Designing an antibody Fv against a DUF4224 domain-containing protein

The target is a DUF4224 domain-containing protein: MKHFYNSKDVKELLGLGSLRTAQLRIQSLNEELKSKGYWIERGKIPITFFHEKYPYIEKKGAKEDDKTA

The starting Fv, with heavy (HC) and light (LC) chains each numbered sequentially, is: VH: EVQLLESGGGLVQPGGSLRLSCAASGFTVGSRIMSWVRQAPGKGLEWVSSIDKDTDRTYYADSVKGRFTISRDNSKNTLYLQMNSLRAEDTAVYYCARAIRVRFNMQAGLDVWGQGTTVTVSS VL: QAVLTQPASLSASPGASASLTCTLRSGISVGDYGIYWYQQKPGSPPQYLLRYLSDSKKQQGSGVPSRFSGSKDASANAGILLISGLQSEDEADYYCMIIHEVILVFGGGTKLTVL

The predicted pose of the binder on its target:
């Protein structure tokens, strides 16, 4: 069960032009977590925190097509 | 057919309150991110608020934080916008909008819009 | 400085093409954002036209004719809506939008006149 996104995940999810941009986004998000007293791991971001900050992005592994209301 | 129908607009004095409703049909309002977007007379579109589909997390434009509250009632399939401490600059047509169902790691912009409900804040 | 800048108006002839631009401010890159486009006719709500991130990550709105297409001009830091084969019903206001974290940001809109 995956609990973190790495920089490749973030690049794909945000549609970023480079891996470097994704790494910088993870660093920025981890600085916020660190300021709140959370333990961080460099190069990764908790999936739940990422989607709190980017609510308009589906989690990886979400159903491809849900036509029901 | 997917439809959104706003109601609850009207004339209100500055400092007053209104509650807007958005009745959804053809889908479950709790299954999508839902947003309010407004348009002042003769002006462009301005995002107001959104509510997350999986949680009750809510998000607001700085211009309305602390005054407006977005919510939904899944049993009535309805989205709400409680507007308090209204100001003249809140005068606008208010649209309810639904987020796109995303495919493979894309962001969910707005795809279905209601017809809008007019709020006029005037002394 | 506005996040998204659109020219206030644009005119083009029936049958021609119109290229509507949506320029991102300095400090953010068009390559990092999907660009959403909306059409609005007087007295009506906006209608979703399309979204463009890249050729492999784009989406046409339901029922939107293929003569509407999206692209990007990286050198101008801009999203582009191309409308080919212009018809009189294309006369409308056009808005671009991006999503930045939790917020949705709209451009100021372009009034397209088809004369």
């Amino acid at each position: 069960m995956k609990h973190f996104y790495n920089s490749k995940d973030v690049k794909e999810l945000l549609g970023l032009g480079s891996l470097r941009t994704a790494q910088l986004r993870i660093q920025s998000l981890n600085e916020e977590l660190k300021s709140k007293g959370y333990w961080i791991e460099r190069g990764k971001i908790p999936i739940t925190f990422f989607h709190e900050k980017y609510p308009y992005i589906e989690k990886k592994g979400a159903k491809e097509d849900d036509k029901t209301a | 057919e997917v439809q959104l129908l706003e109601s609850g607009g009207g004339l209100v004095q500055p400092g007053g309150s209104l509650r807007l409703s958005c009745a959804a049909s053809g889908f479950t309002v709790g299954s999508r991110i839902m947003s309010w977007v407004r348009q002042a007379p003769g002006k462009g579109l301005e995002w107001v608020s959104s509510i997350d589909k999986d949680t009750d997390r809510t998000y607001y434009a700085d211009s309305v934080k602390g005054r407006f509250t977005i919510s939904r009632d899944n049993s009535k399939n309805t989205l709400y916008l409680q507007m308090n401490s209204l100001r003249a600059e809140d005068t606008a047509v208010y649209y309810c909008a639904r987020a796109i169902r995303v495919r493979f790691n894309m962001q969910a912009g707005l795809d279905v819009w209601g017809q809008g409900t007019t709020v006029t804040v005037s002394s | 400085q506005a996040v998204l800048t659109q020219p206030a108006s644009l005119s083009a002839s029936p049958g021609a093409s119109a290229s509507l631009t949506c320029t991102l401010r300095s400090g953010i890159s068009v390559g990092d954002y999907g660009i959403y486009w909306y059409q609005q006719k007087p007295g009506s709500p906006p209608q979703y036209l399309l979204r463009y991130l890249s050729d492999s990550k784009k989406q046409q709105g339901s029922g939107v004719p293929s003569r509407f297409s999206g692209s990007k001009d990286a050198s101008a830091n801009a999203g582009i809506l191309l409308i080919s084969g212009l018809q009189s019903e294309d006369e409308a206001d056009y808005y671009c939008m991006i999503i930045h974290e939790v917020i949705l940001v709209f451009g100021g809109g372009t009034k397209l006149t088809v004369l």

All structures and outcomes here are computed predictions, and none has been checked by experiment.

1. Does HC F27S, in CDR-H1, do anything to predicted binding? Not really, it is about neutral. The starting Fv has no reliable placement on the target, and in the variant the serine makes no lasting contact with it. The start remains the working design.

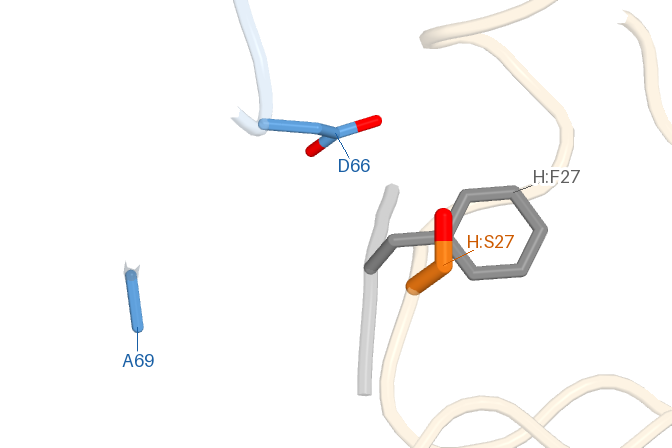
HC F27S is shown with target D66 and A69, with the old side chain in gray, the new one in orange and target residues in blue. Only one of the repeated predictions is pictured each time, with dashes for its possible hydrogen bonds; some don't hold up in repeat predictions, and the text doesn't count them.

2. How does the HC N105I variant compare with the working design? It is predicted to bind more weakly. A polar amide in CDR-H3 becomes a branched hydrophobic group, but neither version settles convincingly on the target, so contacts cannot explain the loss. The swap is dropped.

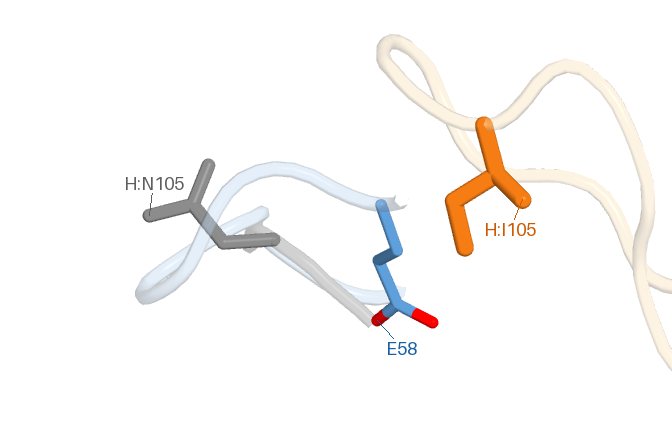
HC N105I is shown with target E58, with the old binder laid onto the new pose.

3. Would HC N105G leave the target more firmly bound in the model? No, the predicted hold is about the same. The glycine only grazes target E12, L13 and G15, which apparently adds little. The working design keeps its asparagine.

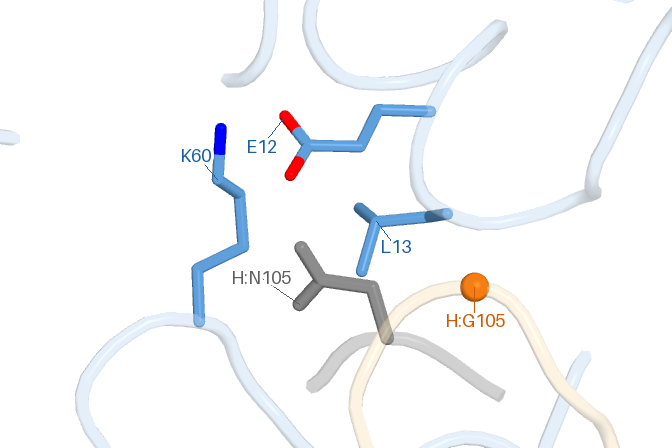
HC N105G is shown with target E12, L13 and K60.

4. Is the Fv predicted to bind better with LC G31A/E101M? Yes, far better in the model, and it now takes up a definite position. The CDR-L3 methionine rests against target K53 and Y54, while the CDR-L1 alanine brushes target G15, L16 and G17. A flexible, nonpolar side chain plausibly suits the lysine's hydrocarbon stem and the tyrosine ring, though this variant alone cannot divide the credit. Both swaps enter the working design.

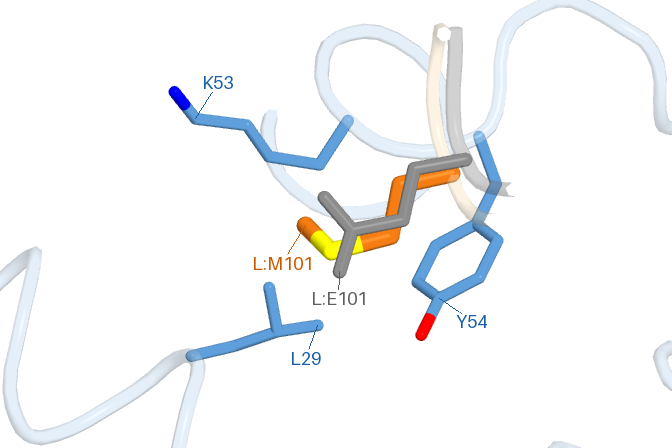
LC E101M is shown with target L29, K53 and Y54.

5. Does HC Y59A/V102L change predicted binding at all? Yes, it weakens it greatly, and the modelled placement becomes uncertain. HC Y59, in CDR-H2, hydrogen-bonds to the backbone of target E52 and lies against target P55, while HC V102, in CDR-H3, touches target E58. Alanine has neither the tyrosine's ring nor its hydroxyl, but the larger leucine may also contribute. Neither swap is kept.

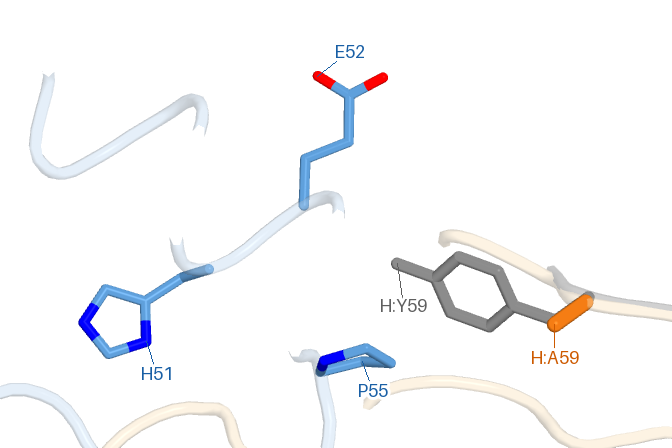
HC Y59A is laid onto the earlier pose, with target H51, E52 and P55.

6. How does the HC S31F/LC Y33D variant fare against the working design? It is predicted to bind much more weakly. In CDR-H1, phenylalanine reaches target T68 where serine has no regular partner. In CDR-L1, aspartate loses the tyrosine's light contact with target R25 and forms no salt bridge, despite the opposite charges. Either swap could be responsible, and both are discarded.

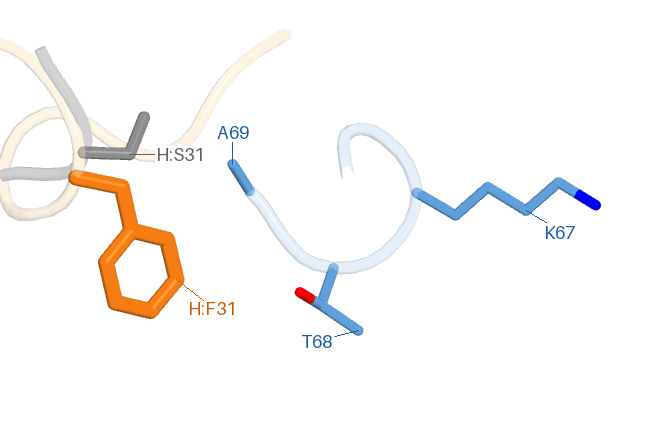
HC S31F is shown with target K67, T68 and A69.

7. Is the target expected to be held more firmly with HC I33F/LC D32S? No, much less firmly, with no dependable modelled pose. HC I33, in CDR-H1, sits against target Y56. LC D32, in CDR-L1, contacts target L16 and T21 and hydrogen-bonds to the backbone of target G17. Phenylalanine may crowd the first site, or serine may fall short at the second. The working design is unchanged.

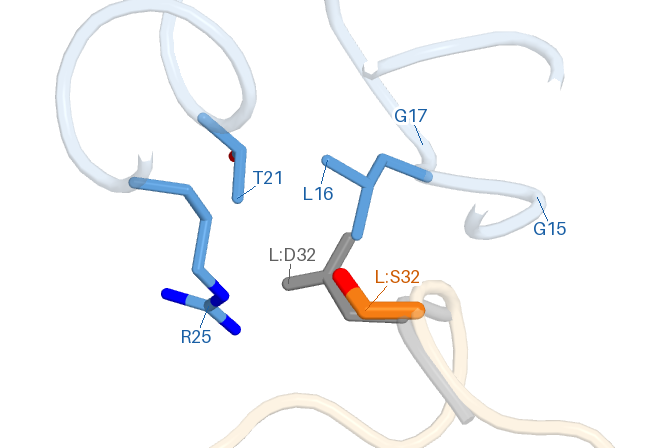
LC D32S is laid onto the earlier pose, with target L16, G17 and T21.

8. Does LC V102P improve predicted binding? No, it makes it far worse, and the model no longer places the Fv reliably. This CDR-L3 valine touches target K53 and P55, and its backbone hydrogen-bonds to target Y56. Proline lacks a backbone NH and restricts the loop's shape, either of which could disrupt that arrangement. The swap is rejected.

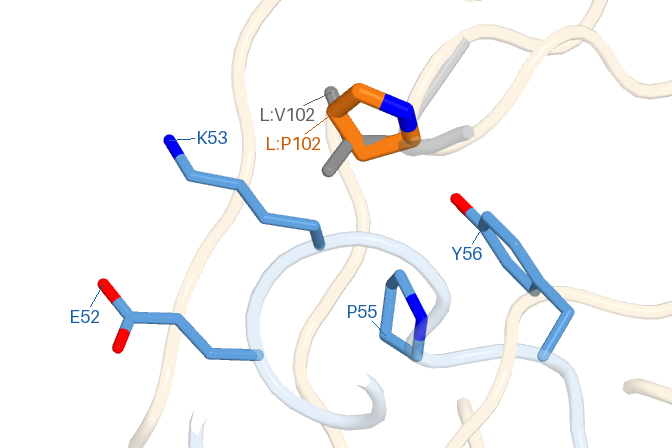
LC V102P is laid onto the earlier pose, with target K53, P55 and Y56.

9. Does LC V102S have any effect on predicted binding? Yes, it strengthens it in the model. Serine preserves the contact with target P55 and the bond to target Y56, and its backbone now hydrogen-bonds to that of target K53. Elsewhere, HC R101 gains a hydrogen bond to the backbone of target K67, and HC Q107 settles against target Y56. The smaller side chain may let the two backbones approach more closely. The swap is carried forward.

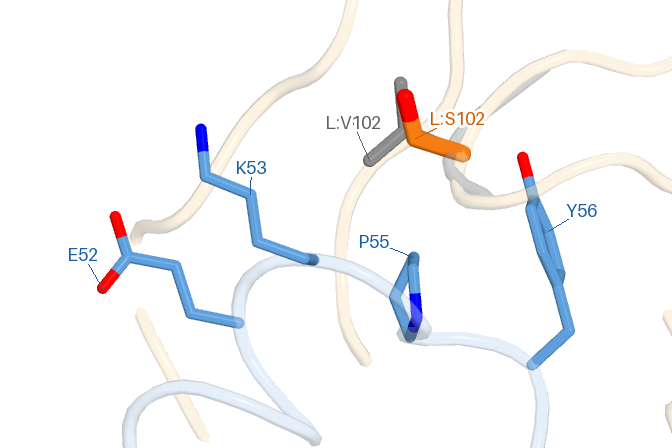
LC V102S is shown with target E52, K53, P55 and Y56.

10. How does the LC L104K variant measure up to the working design? Its predicted binding is far weaker, and its position is unresolved. The CDR-L3 leucine lies against target Y56, as do HC I33 and HC Q107. Lysine probably pays a high price for bringing a charge into the close packing around that ring. Leucine stays.

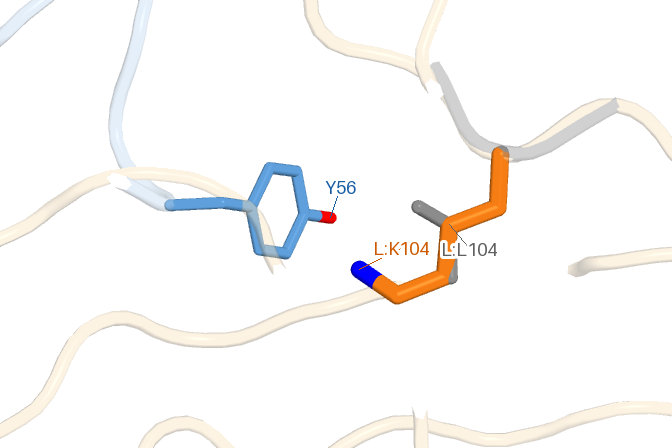
LC L104K is laid onto the earlier pose, with target Y56.

11. Would HC R103S give a firmer predicted hold on the target? Yes, the modelled hold is firmer. This CDR-H3 position keeps its main-chain hydrogen bond with the backbone of target E58, but gives up a salt bridge with target E64. HC R101 also loses its bond to target K67. These losses do not explain the gain, though they suggest that both contacts are dispensable. Serine joins the working design.

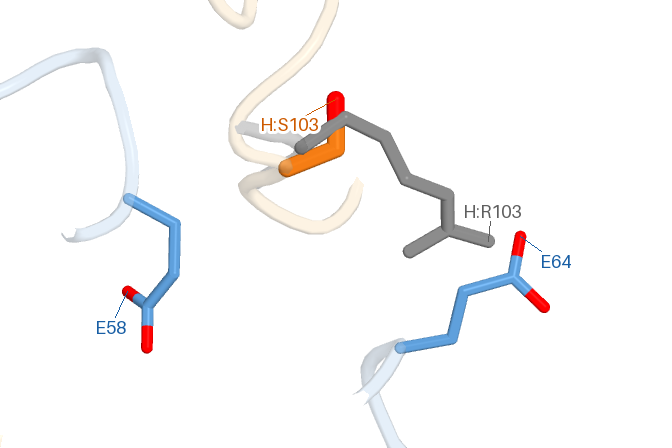
HC R103S is shown with target E58 and E64.

12. Is the Fv expected to bind better with LC S102R? No, far worse in the model, with no settled pose. The serine lies against target P55 and uses its backbone to bond with target K53 and Y56. A long, charged arginine probably cannot fit so close an approach, and it is not adopted.

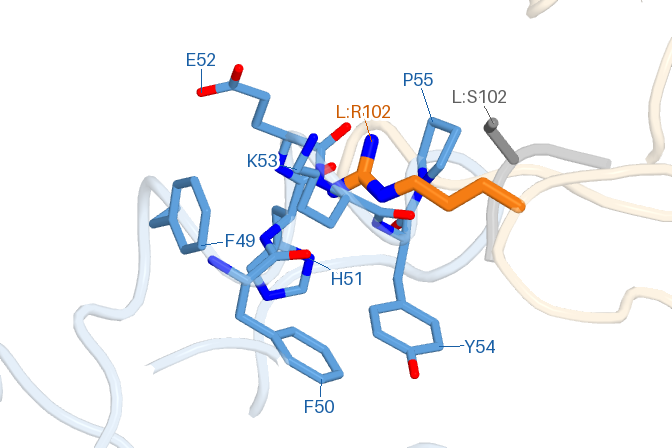
LC S102R is laid onto the earlier pose, with target F49 through P55.

13. Does LC D32G/S102R make any difference to predicted binding? Yes, it weakens it sharply, leaving the modelled placement in doubt. Glycine removes the side chain that meets target L16, G17 and T21, while arginine replaces the serine beside target K53, P55 and Y56. Since the arginine is very damaging alone, the glycine's own effect is unknown. Both are dropped.

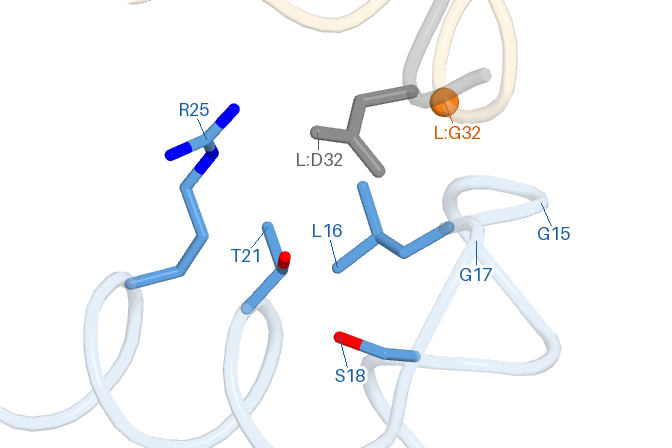
LC D32G is laid onto the earlier pose, with target L16, G17 and T21.

14. How does the LC S102L variant compare with the working design? It is expected to bind far more weakly and has no trustworthy pose. Leucine is uncharged, so bulk looks like the problem it shares with arginine beside target K53 and P55. That reading also fits serine's advantage over valine. Serine remains.

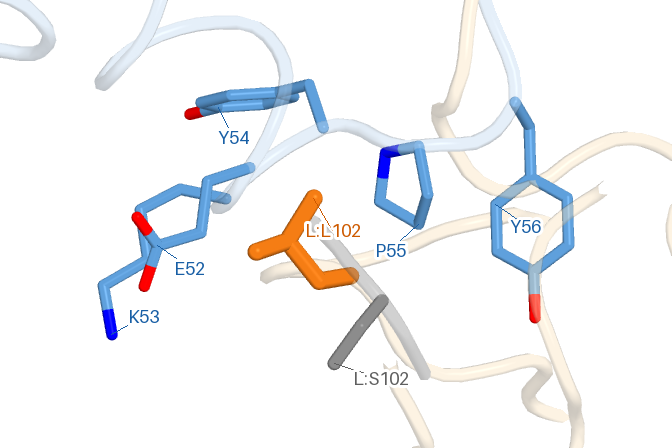
LC S102L is laid onto the earlier pose, with target E52 through Y56.

15. Does LC M101E leave the target more firmly bound in the model? No, the predicted hold is far weaker, and the Fv again lacks a clear position. Restoring the starting glutamate while retaining LC A31 shows that the methionine matters in its own right. Nonpolar contact with target K53 and Y54 seems worth more than a possible charge pair with the lysine. Methionine is retained.

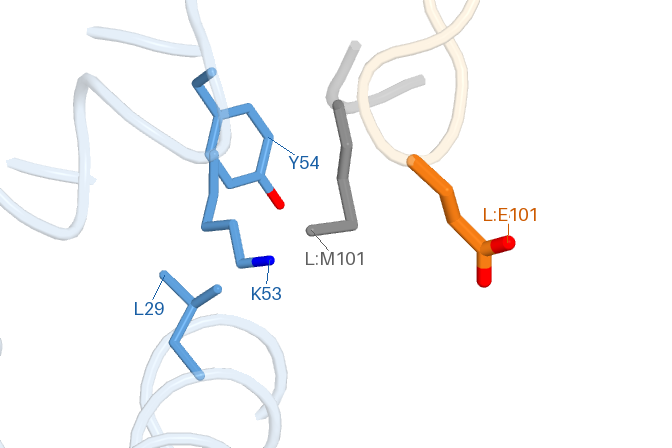
LC M101E is laid onto the earlier pose, with target L29, K53 and Y54.

16. Is predicted binding better with HC R101W? No, it is computed to be worse. The CDR-H3 arginine hydrogen-bonds to the backbone of target T68, whereas tryptophan merely skims target E58. HC V102 also loses its contact with that glutamate, and HC S103 loses its backbone bond to it, suggesting that the rigid ring displaces the neighboring stretch of loop. Arginine stays.

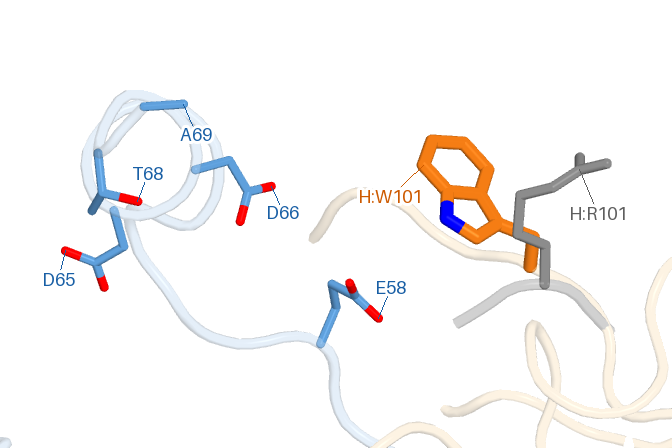
HC R101W is shown with target E58, D65, D66, T68 and A69.

17. Does HC R57K/LC I103L do anything to predicted binding? Yes, it weakens it greatly, and the modelled pose shifts. HC R57, in CDR-H2, lies along target E52 and forms a salt bridge with it, while LC I103, in CDR-L3, lightly touches target Y56. Neither replacement keeps a consistent contact. Lysine preserves the charge but may lack the reach and geometry of arginine's guanidinium group, although the two swaps cannot be judged separately. Neither is kept.

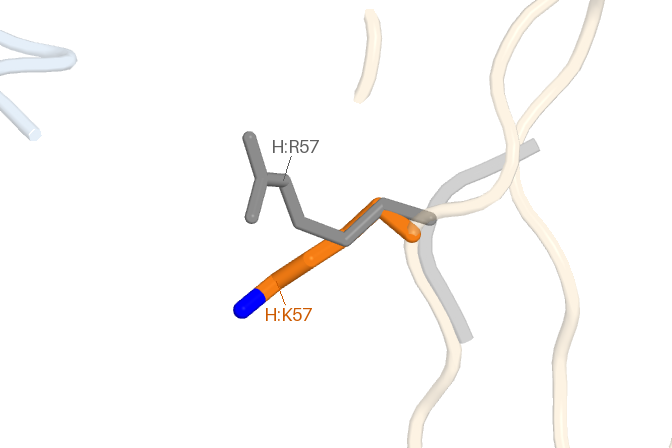
HC R57K is shown with the old binder laid onto the new pose and no target residue close enough to draw.

The best design overall carries HC R103S and LC G31A/E101M/V102S. It has a confidently modelled interface and is predicted to bind far better than the start.

Its sequence is: VH: EVQLLESGGGLVQPGGSLRLSCAASGFTVGSRIMSWVRQAPGKGLEWVSSIDKDTDRTYYADSVKGRFTISRDNSKNTLYLQMNSLRAEDTAVYYCARAIRVSFNMQAGLDVWGQGTTVTVSS VL: QAVLTQPASLSASPGASASLTCTLRSGISVADYGIYWYQQKPGSPPQYLLRYLSDSKKQQGSGVPSRFSGSKDASANAGILLISGLQSEDEADYYCMIIHMSILVFGGGTKLTVL

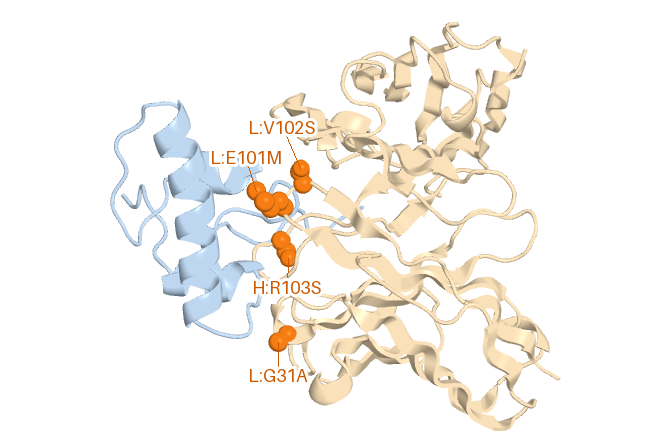
The whole final complex has the target in pale blue, the binder in pale orange and the side chains that differ from the start as orange spheres.

The predictions favor a binder built around target E52 to E58, with target Y56 at the center. HC I33, HC Q107, LC I99 and LC L104 surround that tyrosine with uncharged side chains, while HC S50 and the backbone of HC A108 hydrogen-bond to it. Single swaps support methionine at LC 101 against target K53 and Y54, leucine at LC 104, and arginine over tryptophan at HC 101. They also favor a small serine at LC 102 and HC 103, where the binder's backbone pairs with the target's.

Around this core, the models favor keeping the charged HC R57 and aromatic HC Y59 at target E52, LC D32 at target L16, G17 and T21, and LC Y33, which hydrogen-bonds to target R25 in the final complex. This advice is less certain because it rests on paired swaps. The predictions argue against bulk or proline at LC 102 and against charge at LC 101 or LC 104, and they show that a salt bridge, such as the one to target E64, is not always worth keeping.